# Tuning a minibinder against a ChsH2 zinc ribbon protein

Our target was a bacterial protein containing a ChsH2 rubredoxin-like zinc ribbon domain. The site combined a largely hydrophobic patch of strands with the surrounding loops, which offered exposed backbone groups and several charged side chains.

Target sequence: MIDFSMYELKEPKISAYRCESCGTLYYPAPMVCKTCNCRRDPVTDRGWEKFDLEGPCTLLSWTRLWNLPEGYTKKNMLFGIVEFENGLRASGQLEVDEPKTGMKLVSTVVESDERPGNPVKVFVFKQ

Starting minibinder: SNSPILYAIFYIRDVAIQLADEGDRDKAIKVMDDMQRDLEEEVKKDPDLKDYLDFFEQLKALFLRFINQ

Predicted structure:
Amino acid sequence: MIDFSMYELKEPKISAYRCESCGTLYYPAPMVCKTCNCRRDPVTDRGWEKFDLEGPCTLLSWTRLWNLPEGYTKKNMLFGIVEFENGLRASGQLEVDEPKTGMKLVSTVVESDERPGNPVKVFVFKQ
Amino acid sequence: SNSPILYAIFYIRDVAIQLADEGDRDKAIKVMDDMQRDLEEEVKKDPDLKDYLDFFEQLKALFLRFINQ
Repeated sequence: MIDFSMYELKEPKISAYRCESCGTLYYPAPMVCKTCNCRRDPVTDRGWEKFDLEGPCTLLSWTRLWNLPEGYTKKNMLFGIVEFENGLRASGQLEVDEPKTGMKLVSTVVESDERPGNPVKVFVFKQ
Repeated sequence: SNSPILYAIFYIRDVAIQLADEGDRDKAIKVMDDMQRDLEEEVKKDPDLKDYLDFFEQLKALFLRFINQ
């Protein structure tokens, strides 16, 4: 039986990590767990569980960026730092009307189209 | 297009946020300072990269405001 789920277009995801020895969560993945000193092999990630960093989050801080690199279609963008429900923090673009600290957002991930075979994944946070 | 530079900028930014949240404020600032220095050296080699340095400096400013709250 062919698994038709393999033919669906998959949304990009950004991974967070759990040290399997002590359960401490990280984003991005460290080379050494600061709780239990377990080392991560960056090739295999043995002893470290990957999971998708996604879902509801809270806006902690934000700014408007006015000078964007070449290739951006917008003249500026809103950018912020958020905290997910699991306590991990990340940053990314905001798609909101009026950003306010404490605002509830939901994360998405987009890929850059400019590097076939190795796209850059970034967070976008929406109202 | 300089996707590897953008990846490095985004990665270092979230590393710094993580370090600050873990109480390693000095290491977080050093990571941001080191990245800025590396970008400044790249701009000397290729002035067209100035846009990436300017972009990073704005992200660093946001980070510094965040950790000083």

The binder had 69 residues and met the target mainly through its first and third helices. All the structures and binding outcomes here came from a prediction model rather than from measurement. Every mutation was in the binder, and each variant was built on, and compared with, the baseline: the best design up to that point.

## 1. Pro4Glu and Gln58Tyr

With Pro4Glu and Gln58Tyr, predicted affinity fell sharply. Pro4 had only grazed the target's Arg115, but Gln58, in helix 3, had rested on target Leu65 and hydrogen-bonded to the backbone of Trp66 and Asn67. A bulky tyrosine might not reproduce that fit, though the model could not place the variant reliably and neither mutation was isolated.

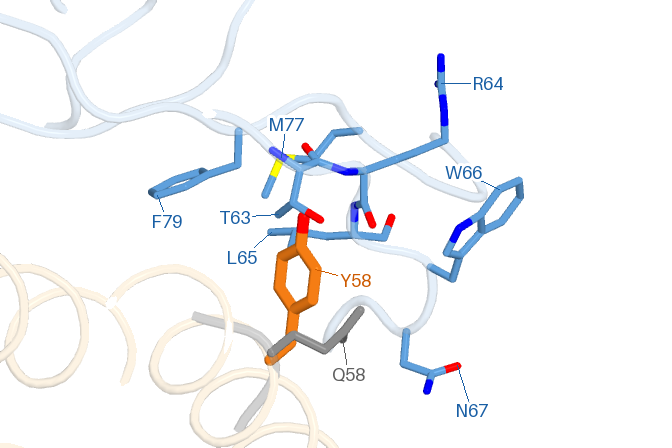
Gln58Tyr, overlaid on the baseline pose near target Leu65, Trp66 and Asn67, with the old side chain gray, the new one orange and target residues blue. In every panel, a dashed line is a polar contact in that particular model; some don't hold up in repeat predictions, and the text doesn't count them.

## 2. Gln18Met and Gln69Ile

Gln18Met with Gln69Ile was predicted to diminish binding greatly. In helix 1, Gln18 had lain against the target's Tyr26 and Tyr27 while hydrogen-bonding to the backbone of Tyr27 and Pro28. Methionine touched Tyr27 and Pro28 but lacked the amide for those bonds, and binder Glu22 stopped packing against target Lys34. Terminal Ile69 found no lasting contact, so its share was unclear.

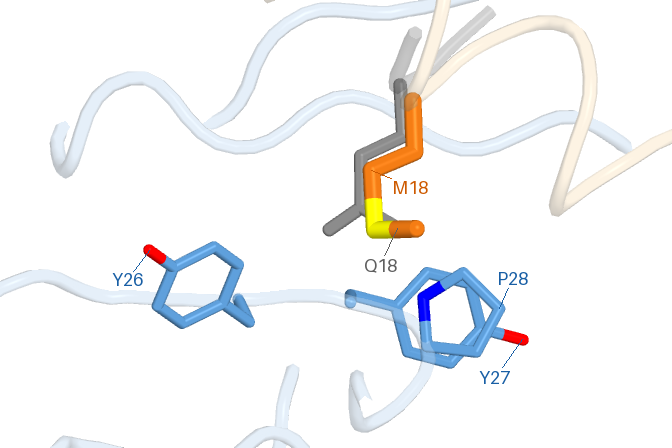
Gln18Met beside target Tyr26, Tyr27 and Pro28.

## 3. Gln18Thr

Gln18Thr alone made predicted binding much weaker. Threonine kept a hydrogen bond to the backbone of target Tyr27, but lost the bond to Pro28 and the packing against the tyrosines. Polarity apparently was not enough; glutamine's reach seemed to matter too.

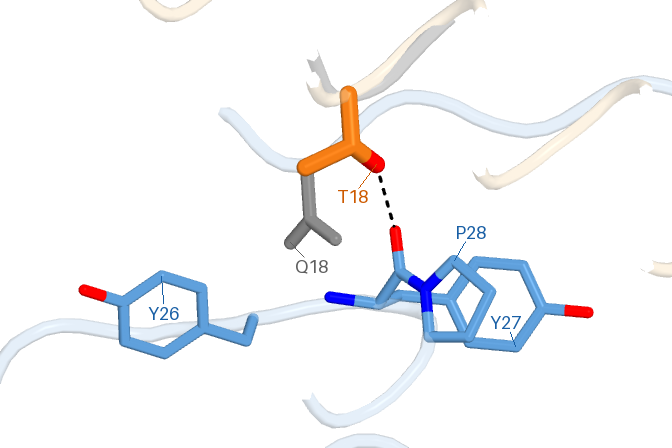
Gln18Thr with the target's Tyr26, Tyr27 and Pro28.

## 4. Phe66Gln

Phe66Gln left the binder far less likely to bind, by the model. Near the end of helix 3, the phenylalanine ring had covered the target's Leu60, Ser61, Ile81 and Arg89. No dependable pose emerged for the variant, but a polar amide was plausibly a poor substitute on this largely greasy surface.

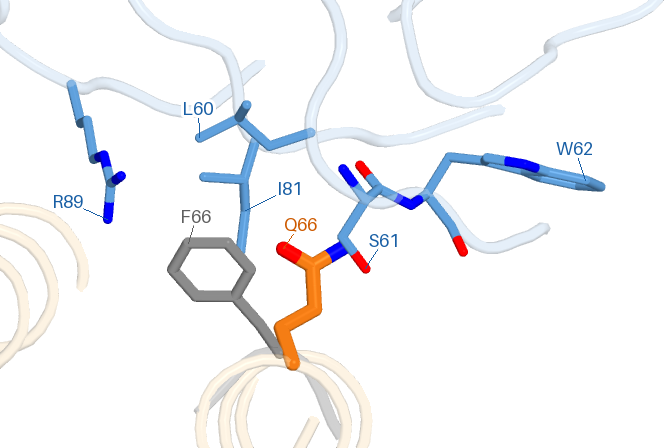
Phe66Gln, overlaid on the baseline pose near target Leu60, Ser61, Ile81 and Arg89.

## 5. Leu59Pro

Leu59Pro was expected to reduce affinity substantially. Leucine had bridged the target's Leu65 and Phe79, whereas proline reached only Leu65. Proline also lacks the backbone hydrogen that a helix needs, so strain in helix 3 may have compounded the lost packing.

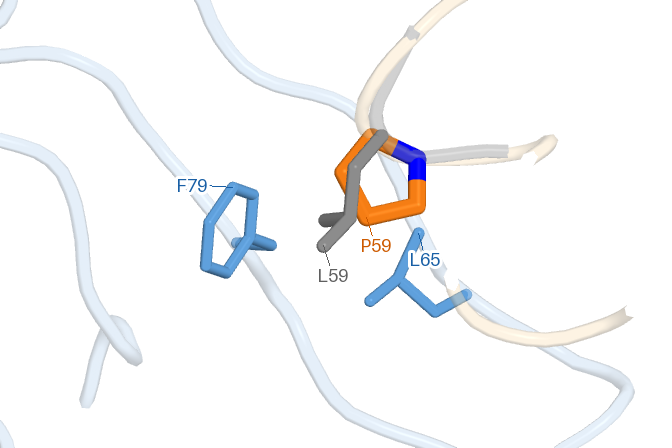
Leu59Pro next to target Leu65 and Phe79.

## 6. Phe55Trp and Arg65Tyr

Phe55Trp and Arg65Tyr together sent predicted affinity steeply down. In helix 3, Phe55 had nestled among the target's Leu65, Leu68, Pro69 and Met77, while Arg65 had hydrogen-bonded to target Thr63 and the backbone of Trp62. Tryptophan may have been too large, or the arginine's bonds may have been missed; the pose was too uncertain to say.

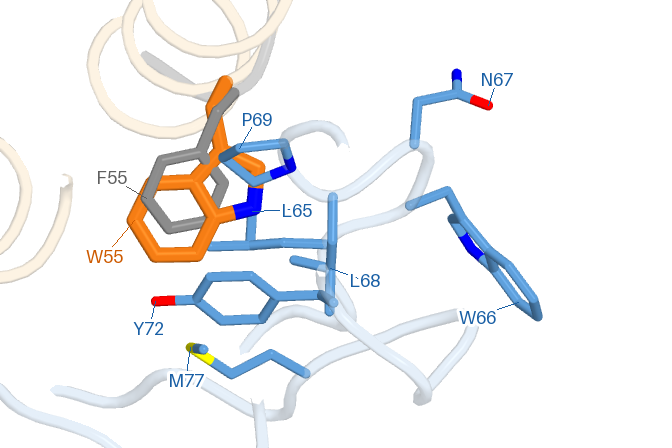
Phe55Trp among target Leu65, Leu68, Pro69 and Met77.

## 7. Glu22Asp and Leu59Met

For Glu22Asp with Leu59Met, predicted binding was far weaker. The shorter acid in helix 1 preserved the salt bridge to target Lys34. Met59 touched target Phe79 but not Leu65, and binder Gln18 slipped off target Tyr26. Like proline, methionine covered only part of leucine's footprint, suggesting that spanning it mattered, although Asp22 could also have contributed.

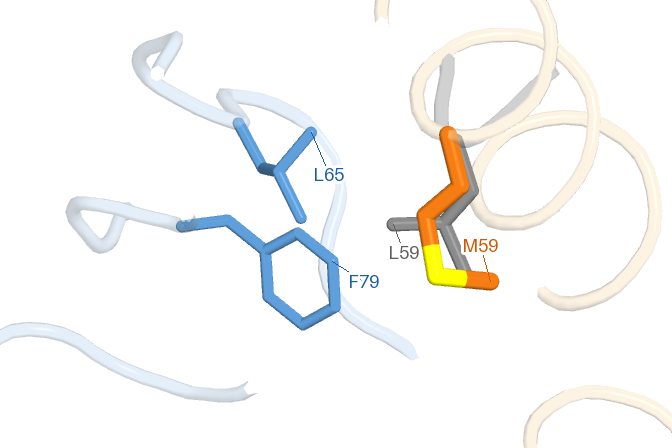
Leu59Met alongside target Leu65 and Phe79.

## 8. Phe10Leu and Gln58His

Phe10Leu plus Gln58His was predicted to diminish binding severely. In helix 1, leucine lost Phe10's contact with target Val120 and Val122. His58 stayed against target Leu65 but gave up the backbone hydrogen bonds to Trp66 and Asn67. The pose shifted, bringing helix 1 against the target's Phe4 and Tyr7, so the cost could not be pinned on either mutation.

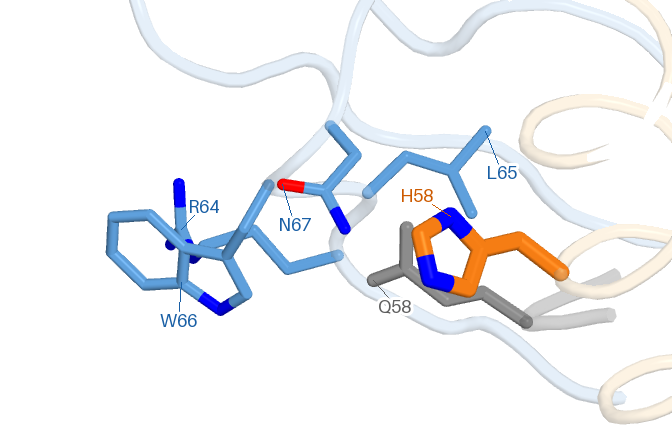
Gln58His near target Leu65, Trp66 and Asn67.

## 9. Gln18Lys

On its own, Gln18Lys lowered predicted affinity dramatically. Lysine retained only a contact with target Pro28 and made none of the backbone hydrogen bonds. Taken with methionine and threonine, this suggested that the position needed length and an amide together.

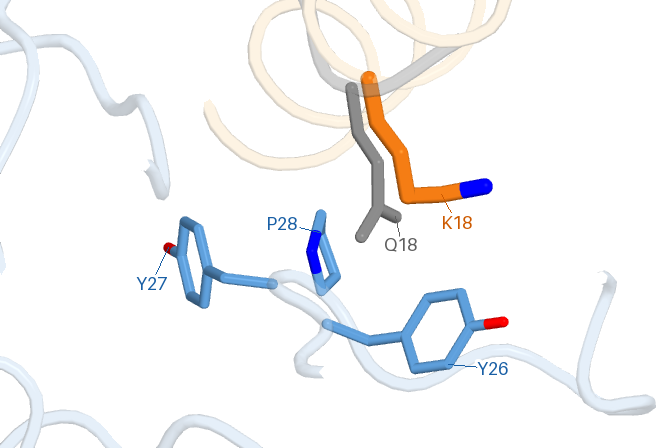
Lys18 in place of glutamine, facing target Tyr26, Tyr27 and Pro28.

## 10. Leu19Ala and Phe55Lys

Leu19Ala with Phe55Lys was much less likely to bind, according to the model. Leu19, in helix 1, had merely brushed target Lys34. The likelier cause was exchanging Phe55's ring for a charge beside the target's hydrophobic Leu65, Leu68 and Pro69, but without a trustworthy pose or a single mutant this remained an inference.

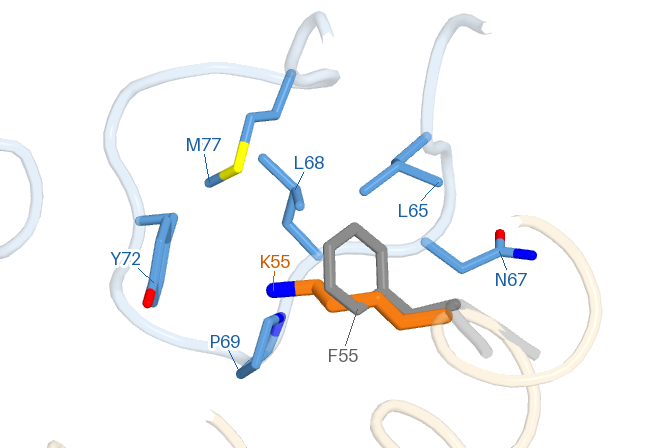
Phe55Lys beside target Leu65, Leu68, Pro69 and Met77.

## 11. Asp51Ser

Asp51Ser was expected to enhance affinity. This aspartate in helix 3 had leaned on the target's Pro69, with its negative charge close to that of Glu70. Serine kept the proline contact and hydrogen-bonded to Glu70's backbone, apparently trading repulsion for attraction. This variant became the baseline.

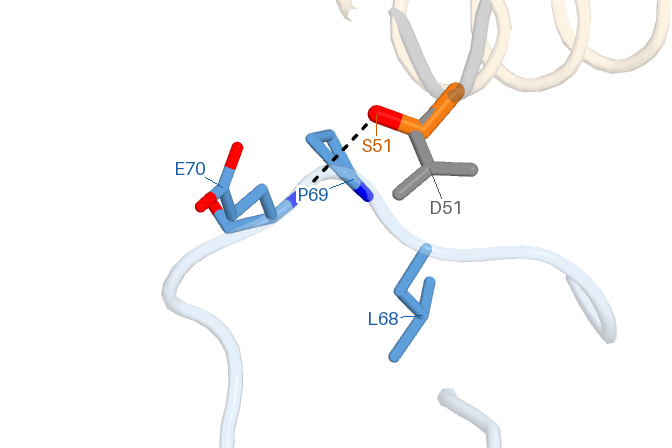
Asp51Ser at target Leu68, Pro69 and Glu70.

## 12. Gln69His

With Gln69His, predicted binding was weaker. The binder's terminal glutamine had skimmed target Leu60 and Ser61, and histidine made no persistent contact. Elsewhere, binder Ser51 settled against target Glu70, and binder Tyr52 gained a hydrogen bond to target Arg115. The contacts did not readily explain the decline.

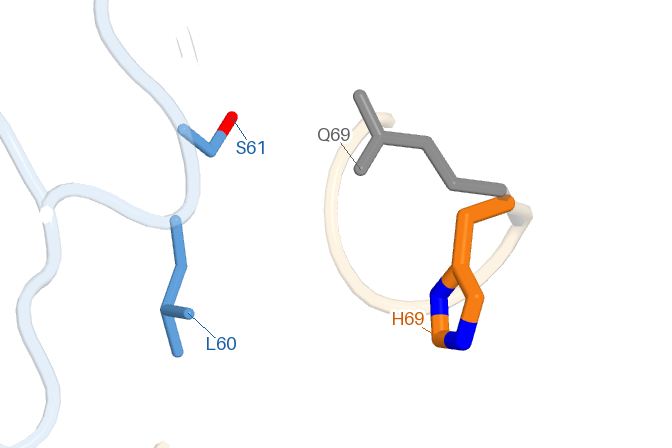
Gln69His near target Leu60 and Ser61.

## 13. Asp14Ser and Leu62Ile

Asp14Ser and Leu62Ile were expected to reduce affinity drastically. From helix 1, Asp14 had hydrogen-bonded to the target's Tyr27 and Ser91. From helix 3, Leu62 had fitted against target Ser61, Trp62, Thr63, Phe79 and Ile81. Serine may have been too short for that polar network, or isoleucine wrongly branched for the patch; the model offered no reliable pose to distinguish them.

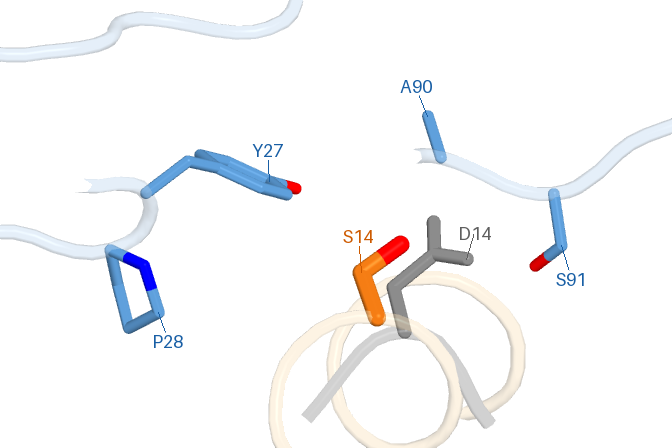
Asp14Ser with target Tyr27, Pro28, Ala90 and Ser91.

## 14. Tyr7Asn and Leu62Tyr

With Tyr7Asn and Leu62Tyr, predicted affinity rose. Tyr62 preserved leucine's packing partners and added hydrogen bonds to target Ser61 and the backbone of Ser61 and Trp62, although binder Phe55 lost touch with target Leu65. A ring tipped with a hydroxyl seemed suited to a hydrophobic patch with a polar edge. Asn7, replacing an unengaged tyrosine in helix 1, only grazed target Val120, but its contribution was not tested separately. Both mutations joined Ser51 in the baseline.

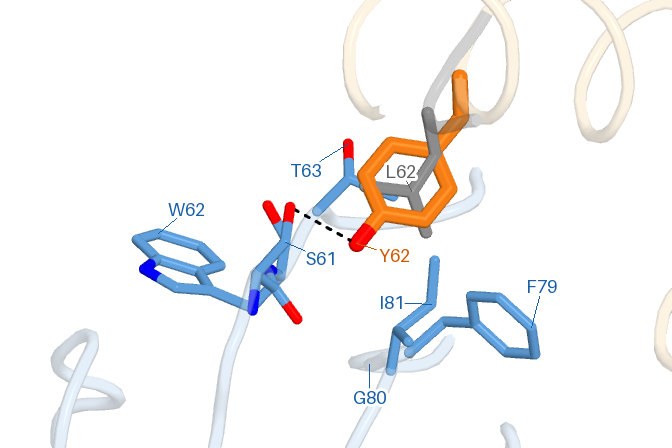
Leu62Tyr against target Ser61, Trp62, Thr63, Phe79 and Ile81.

## 15. Glu42Leu and Tyr52Trp

Glu42Leu with Tyr52Trp was predicted to diminish binding. Position 42, in helix 2, had no consistent target contact before or after. In helix 3, Tyr52 had touched the target's Pro69 and hydrogen-bonded to Arg115; tryptophan kept only Pro69. Losing the hydroxyl may have outweighed small packing gains elsewhere, though Leu42 could have acted through the binder's own fold.

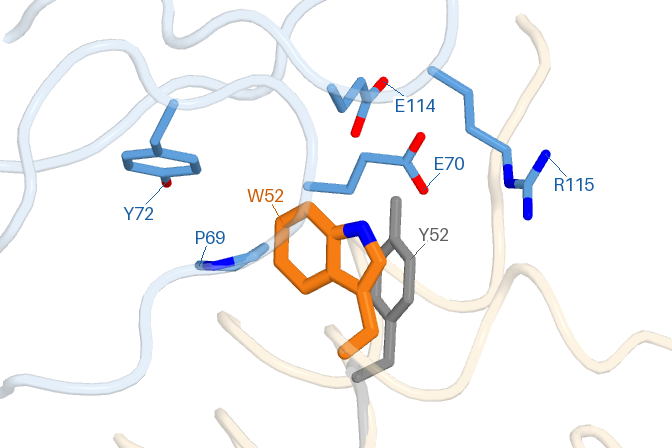
Tyr52Trp near target Pro69 and Arg115.

## 16. Leu6Lys and Asp21Leu

Leu6Lys and Asp21Leu made predicted binding much weaker. Lys6, in helix 1, exchanged leucine's hydrophobic contacts with target Pro69 and Val120 for a hydrogen bond to Tyr72 and a salt bridge to Glu114. Leu21 still touched target Arg89 but lost aspartate's salt bridge, and binder Gln18 lost its hold on target Tyr26 and the Tyr27 backbone. The new polar contacts apparently did not repay these combined losses.

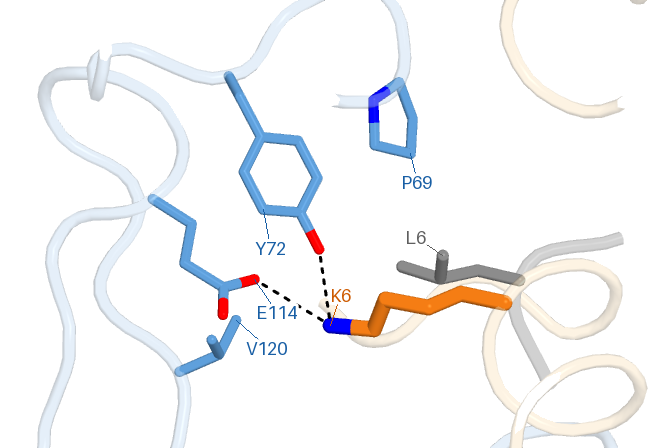
Leu6Lys among target Pro69, Tyr72, Glu114 and Val120.

## 17. Ser1Tyr and Phe10Asp

Ser1Tyr with Phe10Asp left predicted affinity about unchanged, and the baseline stood. Both serine and tyrosine at the binder's tip only brushed the loop around target Asn118. Asp10 abandoned target Val120 and Val122 but formed a salt bridge with the target's Lys10, which may have compensated. The ring was therefore not indispensable here, cautioning against blaming Phe10Leu alone for variant 8.

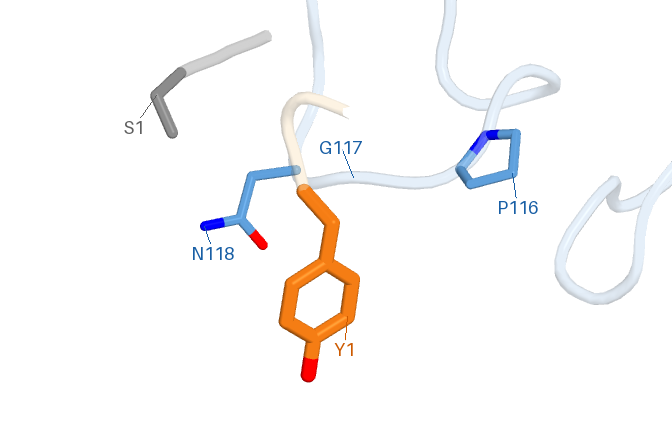
Ser1Tyr near target Pro116, Gly117 and Asn118, with the baseline binder overlaid on the variant's pose.

## 18. Arg13Met and Asp21Ser

Arg13Met and Asp21Ser were predicted to boost binding. In helix 1, Arg13 had lain against target Phe79 and hydrogen-bonded to Ser91; methionine only skimmed that area. Ser21 gave up the salt bridge to target Arg89. These local losses did not explain the gain, but the helices may have seated better: binder Leu6 now met target Arg115, Phe10 reached target Phe79, and Phe55 regained target Leu65. Both mutations were kept, with neither individually credited.

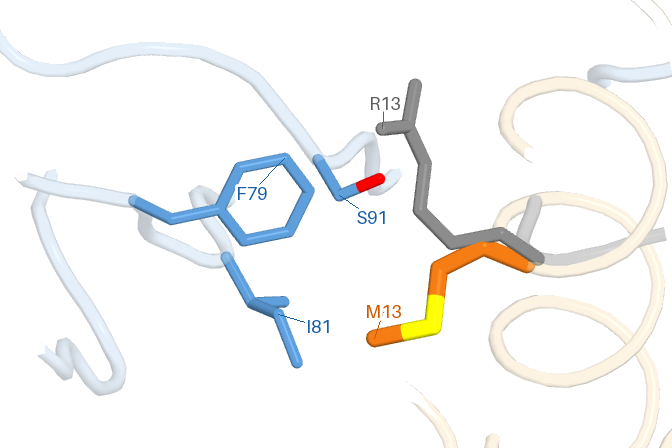
Arg13Met beside target Phe79, Ile81 and Ser91.

## What this target wants from a binder

The best design was variant 18, carrying Tyr7Asn, Arg13Met, Asp21Ser, Asp51Ser and Leu62Tyr. Its predicted binding was far stronger than the starting design's, and its interface was modelled with confidence.

Final sequence: SNSPILNAIFYIMDVAIQLASEGDRDKAIKVMDDMQRDLEEEVKKDPDLKSYLDFFEQLKAYFLRFINQ

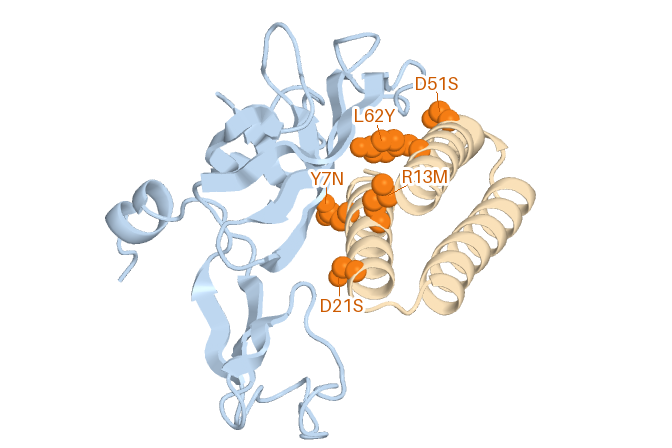
The whole final complex, with the target pale blue, the binder pale orange and side chains that differ from the start as orange spheres.

The predictions favored closely fitting hydrophobic side chains along binder helix 3: Phe55 against the target's Leu65, Leu68 and Pro69, Leu59 spanning Leu65 and Phe79, and Phe66 over Leu60 and Ile81. Binder Tyr62 combined such packing with hydrogen bonds, and Leu6 supplied hydrophobic contact from helix 1.

They also favored polar groups that reached the target's backbone. The clearest cases were binder Gln18, at target Tyr27 and Pro28, and the small, neutral Ser51, at target Glu70. Binder Asp14, Tyr52 and Gln58 made hydrogen bonds that looked worth keeping, though each was changed only alongside another mutation.

The model argued against replacing Gln18, putting an acid at binder position 51, introducing proline at 59 or substituting a polar amide at 66. Charge pairing was a less dependable guide: the salt bridge to target Arg89 was lost in the best design, while a new one to Glu114 did not rescue its variant. Overall, the predictions favored snug hydrophobic packing, bordered by hydrogen bonds from side chains of just the right reach.